# Shaping a minibinder for an Enterococcus acetyltransferase

The target is ribosomal-protein-alanine acetyltransferase from Enterococcus.

Target sequence: MKIKTLTDYPDQEALARQLEELVETAFTEGVSWNYQAFISDFHSQFARYFLLEEDGNIIGLVNGHQLFDEFELFLLAIHPDFRKKGLATCLFQSMEDQLQRQKVQQILLEVRASNQRALKLYEQFSFERYHIRKNYYEQPVEDAWLLRKRVKEQTHG

Starting binder sequence: SQERLERLIDFAAEEIEELERLMRRSGDEETREEAERLIDMLDEALQILQEPINKAMADADPDEREELERLDRRLQRLEERNRRNRDLNRPRQ

The predicted pose of the binder on its target:
Amino acid sequence: MKIKTLTDYPDQEALARQLEELVETAFTEGVSWNYQAFISDFHSQFARYFLLEEDGNIIGLVNGHQLFDEFELFLLAIHPDFRKKGLATCLFQSMEDQLQRQKVQQILLEVRASNQRALKLYEQFSFERYHIRKNYYEQPVEDAWLLRKRVKEQTHG
Amino acid sequence: SQERLERLIDFAAEEIEELERLMRRSGDEETREEAERLIDMLDEALQILQEPINKAMADADPDEREELERLDRRLQRLEERNRRNRDLNRPRQ
């Protein structure tokens, strides 16, 4: 299974529709990423997308922004029918390898304090909580846990 | 967290200084085009940096707010500097 990026998909409107469908299917609660959010984000020079495709369908997504030596992860989604096959780990490791080559030193993310499934997954990826932002989320009001992971060290020249 | 934002703003400031050094080296079209790409990249980087400052301001107590306002003013000055660089880098005629 091959990891693909934005440059593999010249039809960005079709990709944005598939990503919207993926996130709607992967997250039982509403997410703010819709078709227009993806289209807008595709135009950013800092946007990075790592995608899994099965039989022409996008079944996995990790995206975020790479700004200088940091990467802020926004979404990590695996289609429910493809879960428990190690695909989230494969996708994340492939992303981290690319970020390392680009001299990124940290990966950061925000997550609802109650999202135990995501927290367990991020713990498996060696993320650590470094801050709590009180009452950050709404509907319902909830703390955000700010997590970070140090990207593996490169060999020095 | 405010140290992180300051570090990212320091990165942006350094990149603007590199851009300005590039613009002083030569007036040829290749240099002007490279500078234009950097100016566009920096405009977007500065816009991206605005969001975490705004988010942090929403929850800040008075001491945190004062420091975040200082970082915001710093970011605004970088934005003004990049706009000046764009004006100086306009194509000939």
């Amino acid at each position: 299974m091959k990891i693909k990026t934005l440059t593999d998909y010249p039809d960005q409107e079709a990709l944005a529709r598939q990503l919207e469908e993926l996130v709607e299917t992967a997250f039982t609660e509403g997410v703010s990423w819709n078709y227009q959010a993806f289209i807008s984000d595709f135009h950013s020079q800092f946007a990075r997308y790592f995608l899994l495709e099965e039989d022409g369908n996008i079944i996995g997504l990790v995206n975020g922004h790479q700004l200088f030596d940091e990467f802020e992860l926004f979404l990590l989604a695996i289609h429910p029918d493809f879960r428990k096959k190690g695909l989230a780990t494969c996708l994340f490791q492939s992303m981290e390898d690319q970020l390392q080559r680009q001299k990124v030193q940290q990966i950061l993310l925000e997550v609802r304090a109650s999202n135990q499934r995501a927290l367990k997954l991020y713990e498996q990826f060696s993320f650590e909580r470094y801050h709590i932002r009180k009452n950050y989320y709404e509907q319902p009001v909830e703390d955000a846990w700010l997590l970070r992971k140090r990207v593996k060290e490169q060999t020095h020249g | 967290s405010q140290e992180r934002l300051e570090r990212l703003i320091d990165f942006a400031a350094e990149e603007i200084e590199e851009l300005e050094r590039l613009m002083r080296r030569s007036g040829d079209e290749e240099t002007r085009e490279e500078a234009e790409r950097l100016i566009d990249m920096l405009d977007e980087a500065l816009q991206i940096l605005q969001e975490p400052i705004n988010k942090a301001m929403a929850d800040a107590d008075p001491d945190e707010r004062e420091e975040l306002e200082r970082l915001d003013r710093r970011l605004q000055r970088l934005e003004e500097r990049n706009r000046r660089n764009r004006d100086l880098n306009r194509p000939r005629q």

Every structure and every effect on binding described here is computed rather than measured.

## Binder helix 1 and target residues 68 to 70

What happens with the binder mutation R7→K? The arginine forms salt bridges with the target's D69 and E70.

Result: The mutation is expected to help, and this variant becomes the parent, the design on which further mutations are made. K7 keeps only the bridge to D69. The contacts do not explain the gain, though lysine's smaller charged tip may fit more easily.

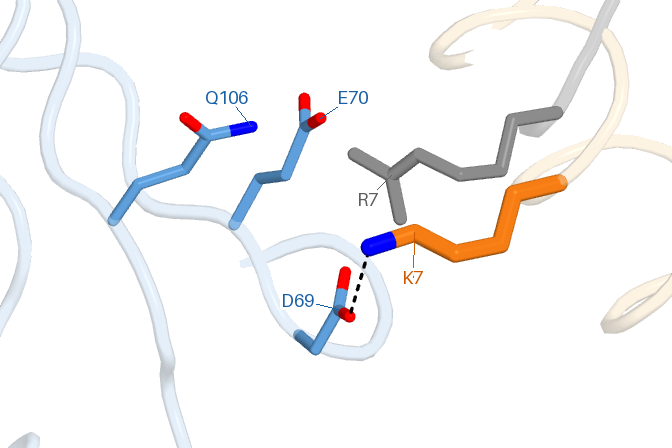
R7→K beside target D69, E70 and Q106, with the old side chain gray, the new one orange and target residues blue. These views use one predicted model apiece and draw its polar contacts as dashes; only those that persist from model to model count as bonds in the text.

How does reversing a nearby charge with R4→E fare? The binder's R4 lies against target E70 and L108 and makes a salt bridge with E70.

Result: Predicted affinity falls sharply. The variant cannot be placed reliably on the target, probably because attraction to E70 has turned into repulsion.

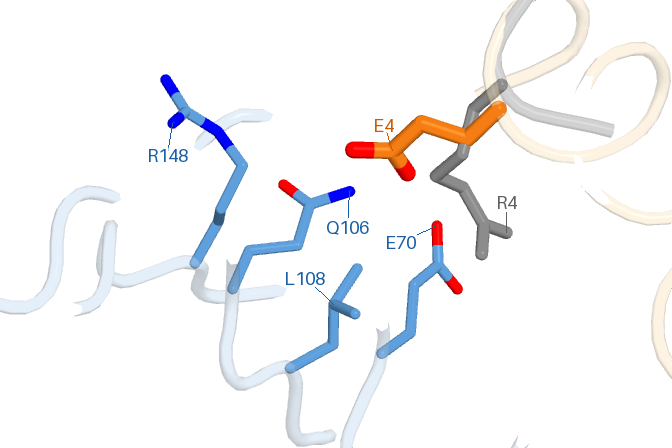
R4→E overlaid on the parent's pose, with target E70, Q106, L108 and R148.

What about E15→H, farther along the helix? This binder glutamate only grazes the target's F68.

Result: Predicted affinity holds about level, so the parent stays. H15 does rest against F68, but a closer contact at this edge seems to add little.

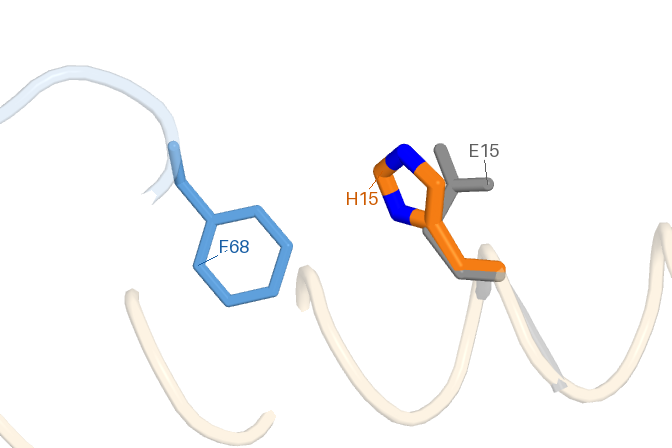
E15→H next to target F68.

## Contacts along binder helices 1 and 2

On helix 2, what does E44→K do? The binder's E44 hydrogen bonds to target S44 and the backbone of Q45, and sits against S44 and F46.

Result: The predicted effect is strongly negative, and no dependable binding pose emerges. Glutamate accepts hydrogen bonds whereas lysine's side chain donates them, so the mutation likely breaks the polar pairing with this target loop.

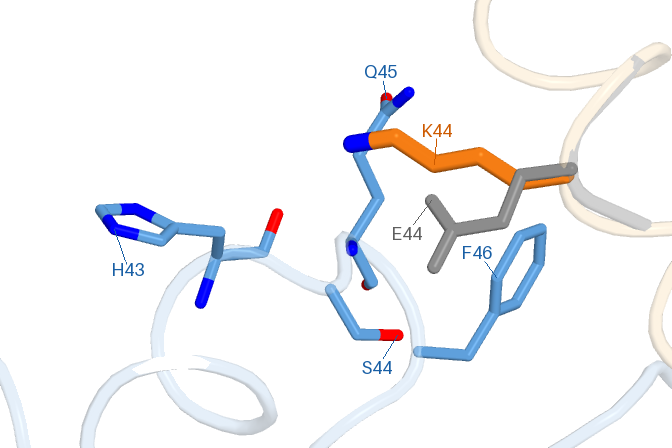
E44→K overlaid on the parent's pose, with target H43, S44, Q45 and F46.

Back on helix 1, how does L8→F compare? In the parent, the leucine nestles against the target's F68 and E70.

Result: This is expected to hurt badly. The variant's position on the target becomes uncertain. Both side chains are hydrophobic, so the likely problem is shape: a rigid ring may not fit the space leucine fills.

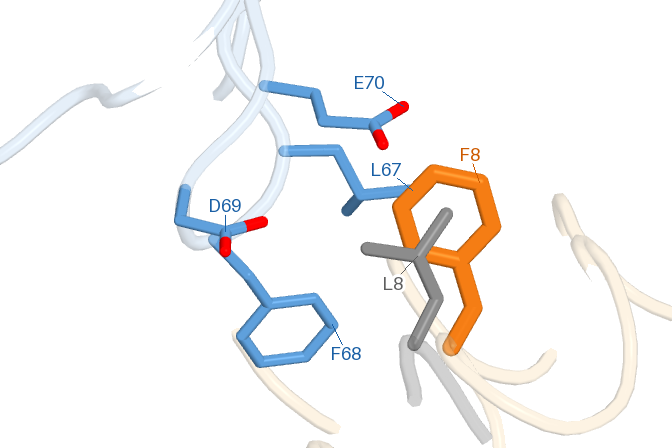
L8→F beside target L67, F68, D69 and E70.

What follows from K55→E on helix 2? The parent's lysine forms a salt bridge with target E110, and both hydrogen bonds to and leans on Y136.

Result: Predicted affinity falls steeply. E55 puts a negative charge near E110, so the variant probably pays twice, losing its favorable contacts and acquiring a repulsive one.

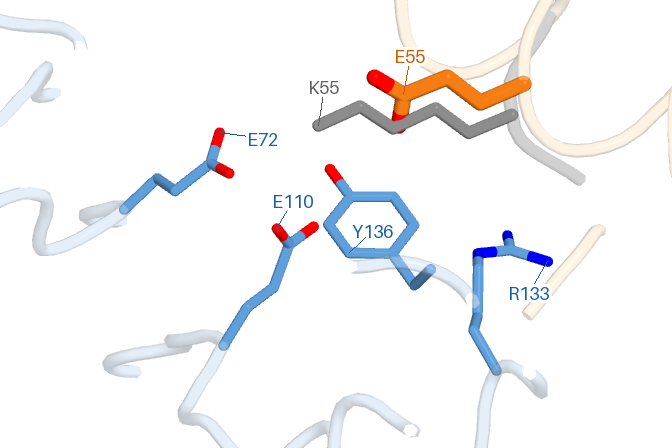
K55→E among target E72, E110, R133 and Y136.

What if binder position 4 becomes aromatic, with R4→Y? The arginine there provides packing against target E70 and L108 as well as the E70 salt bridge.

Result: The predicted effect is again severely negative, with no trustworthy pose. Tyrosine brings no negative charge, so repulsion cannot be the whole story at this position. Both replacements remove the salt bridge, which suggests that it matters.

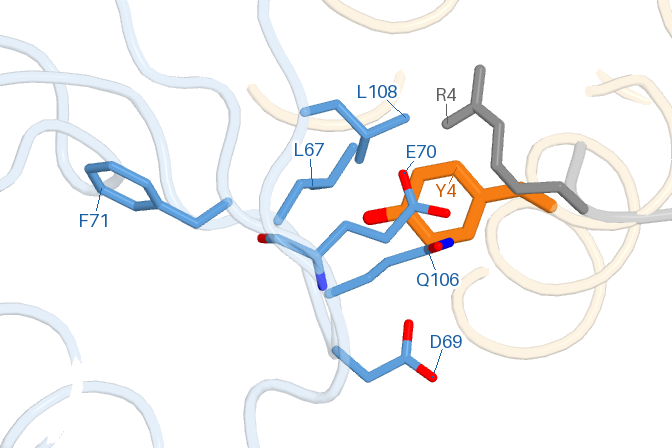
R4→Y overlaid on the parent's pose, with target residues including D69, E70 and L108.

How does an uncharged side chain do at binder position 55, with K55→N? The lysine it replaces reaches both E110 and Y136 on the target.

Result: The mutation is expected to hurt, though less than K55→E. N55 merely brushes target R133 and Y136. Together, the two variants suggest that losing lysine's reach and charge is costly, and that a negative charge adds a further penalty.

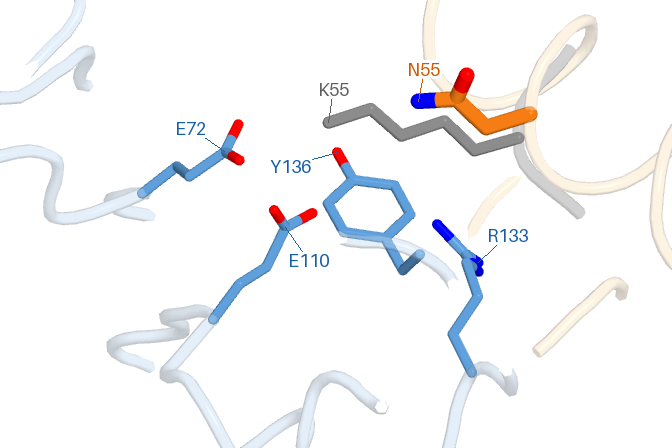
K55→N among target E72, E110, R133 and Y136.

What about its neighbor, with A56→S? The binder's alanine makes only glancing contact with target R133.

Result: There is no appreciable predicted effect, and the mutation is not kept. Serine's contact with R133 is just as faint, so its hydroxyl apparently finds no useful partner.

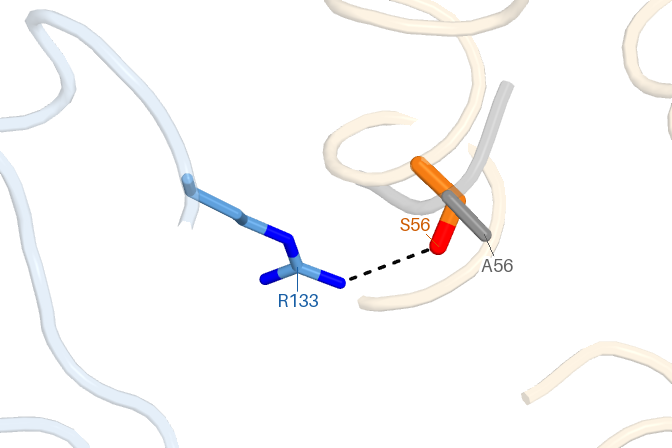
A56→S near target R133.

## The surface around the target's F46

How does the binder respond to I48→F? The isoleucine sits against two hydrophobic target residues, F46 and L67.

Result: Predicted affinity falls a long way. F48 still meets F46 but trades L67 for H65. Elsewhere, binder K7 gains a salt bridge to target E70, while binder K55 loses its bridge to E110. These distant changes suggest that the larger ring shifts how the whole binder sits.

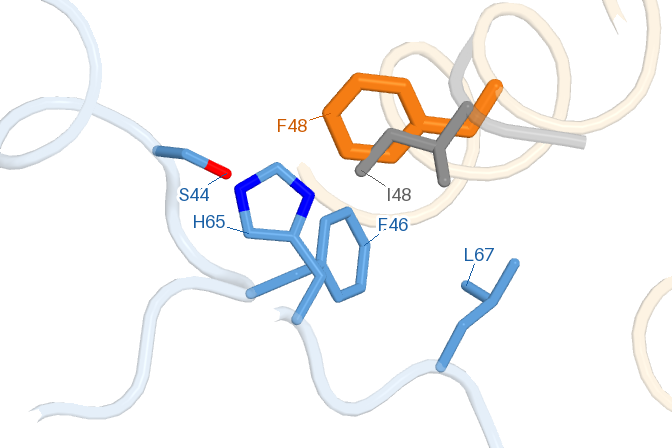
I48→F with target S44, F46, H65 and L67.

Two helical turns earlier, what does M41→K do? The binder's methionine lies across the target's Q45 and F46.

Result: It is expected to hurt greatly, and the variant has no well-defined placement. Lysine is long and flexible like methionine, but covering its charged end at this contact would probably cost favorable interactions with water.

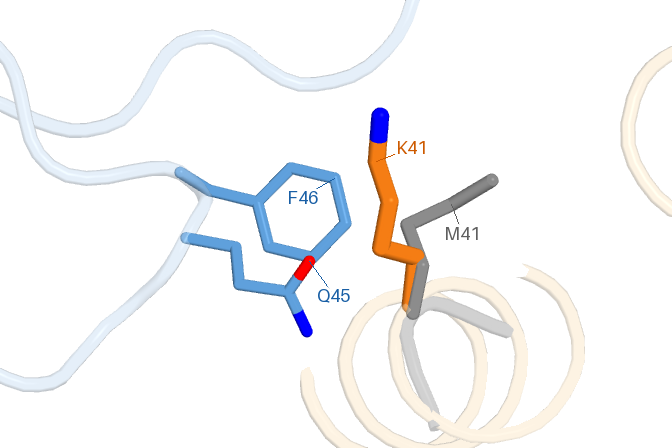
M41→K overlaid on the parent's pose, with target Q45 and F46.

And the opposite charge, M41→E? This replaces the same nonpolar contact with target Q45 and F46.

Result: The predicted effect is strongly negative here too, and the pose is again unreliable. Since both signs fare poorly, this spot seems to disfavor charge itself.

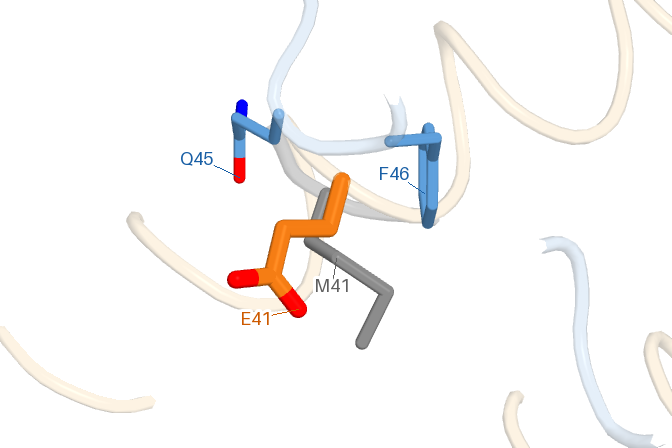
M41→E beside target Q45 and F46.

What of M41→L, which puts a branched hydrocarbon where methionine meets target Q45 and F46?

Result: Predicted affinity is essentially unchanged, and the parent keeps methionine. L41 preserves both contacts. The three variants point to a need for a nonpolar side chain, with some freedom in its shape.

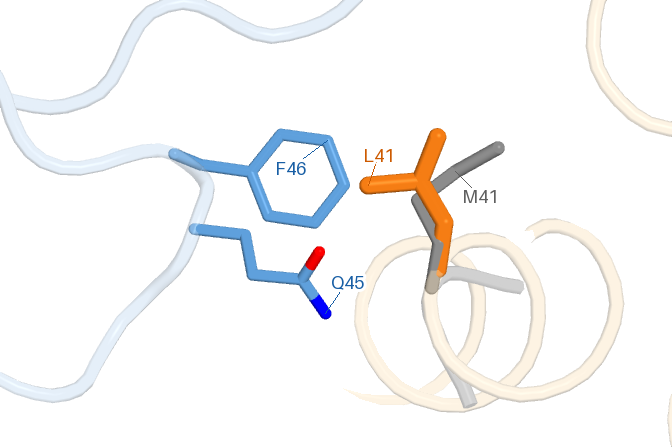
M41→L beside target Q45 and F46.

## Target residues 67 to 72, and binder helix 3

On helix 1, how does F11→L fare? The binder's phenylalanine rests on the target's F68 and D69.

Result: Predicted affinity falls. L11 keeps the contact with F68 but no longer reaches D69. Leucine may fit this surface less well, although the lost contact need not be the cause.

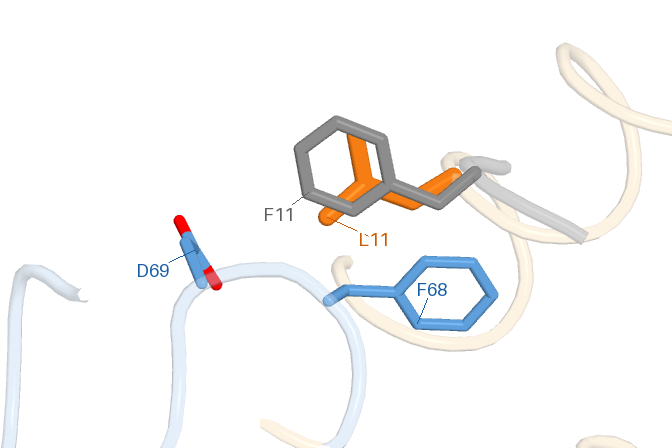
F11→L with target F68 and D69.

What happens with P52→K, within binder helix 2? The proline has no consistent contact with the target.

Result: The predicted effect is positive, and the variant becomes the new parent, carrying R7→K with it. K52 forms salt bridges with target E70 and E72, a likely source of the gain. Replacing proline may also steady the helix by restoring a backbone hydrogen bond donor. The gain comes even though binder K55 now lies near the positive target R133, and binder R4 stops packing against E70 while keeping its salt bridge.

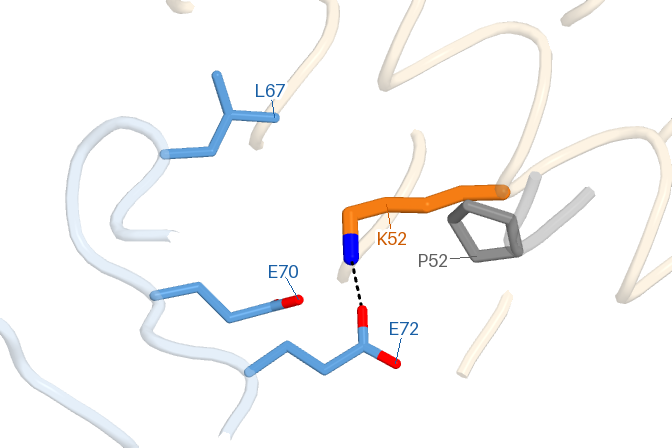
P52→K near target L67, E70 and E72.

In this parent, what does F11→Q do? The binder's F11 still lies against target F68 and D69.

Result: The mutation is expected neither to help nor to hurt much, and F11 stays. Like leucine, Q11 touches F68 and loses D69, so the contacts do not explain why the two differ. They are made in different parents, and K52 may make position 11 less important, but the comparison cannot establish that.

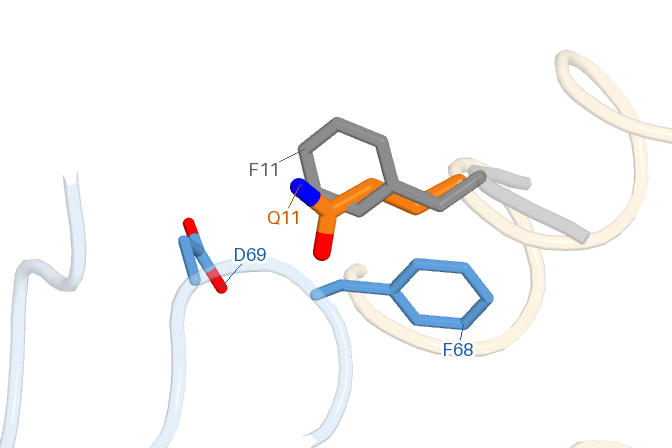
F11→Q with target F68 and D69.

What about the charge reversal R73→E on binder helix 3? This arginine makes no lasting contact with the target.

Result: Predicted affinity hardly moves, and the parent is retained. E73 also stays clear of the target, which probably explains why reversing a charge matters so little here compared with positions 4, 44 and 55.

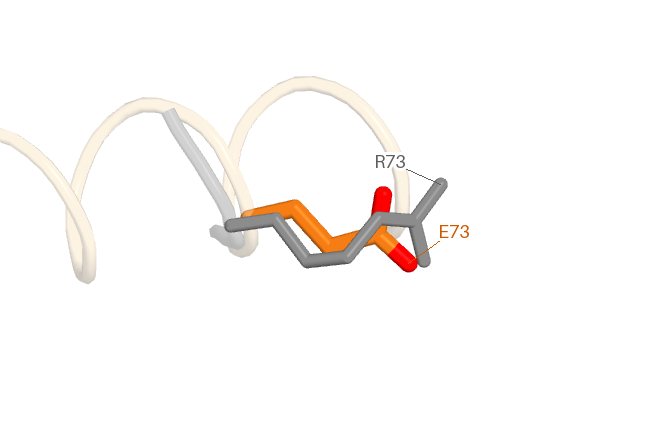
R73→E, with no target residue near enough to be drawn.

## The complete interface

The best design carries R7→K and P52→K. Its predicted binding is much better than that of the starting binder, and its interface is modelled with confidence.

Final binder sequence: SQERLEKLIDFAAEEIEELERLMRRSGDEETREEAERLIDMLDEALQILQEKINKAMADADPDEREELERLDRRLQRLEERNRRNRDLNRPRQ

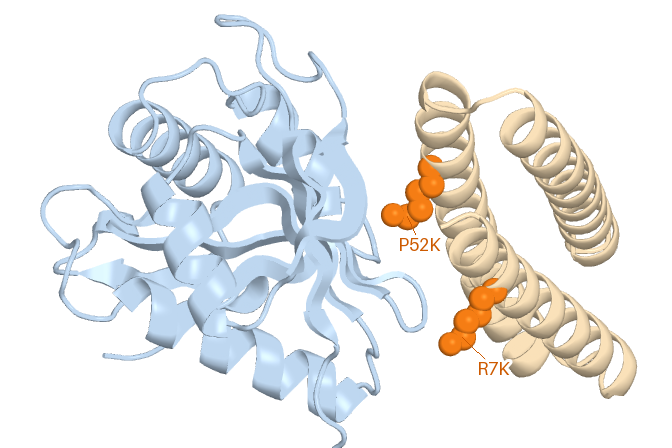
The whole final complex, with the target pale blue, the binder pale orange and the side chains that differ from the start as orange spheres.

What does this target want from a binder? The predictions favor positive side chains facing its acidic residues. Binder R4 pairs with target E70, K7 with D69, K52 with E70 and E72, and K55 with E110, while K55 also hydrogen bonds to Y136. Lysine is preferred to arginine at position 7, so side-chain identity matters as well as charge. At position 44 they favor glutamate, which hydrogen bonds to target S44 and the Q45 backbone. Binder D59 also forms a salt bridge with target R133, though no variant tests it.

The predictions also favor nonpolar side chains of moderate size against the target's F46, L67 and F68: leucine at binder position 8, methionine or leucine at 41, and isoleucine at 48. Binder A12, A45 and L49 add untested packing on the same residues. F11 covers target F68 and D69, but its ring appears dispensable in the final design, where glutamine does about as well. The mutations at 15, 56 and 73 make little difference.

What the predictions argue against is removing the positive charge at binder position 4 or 55, putting lysine at 44 or either charge at 41, enlarging 8 or 48 to phenylalanine, and, less severely, placing leucine at 11.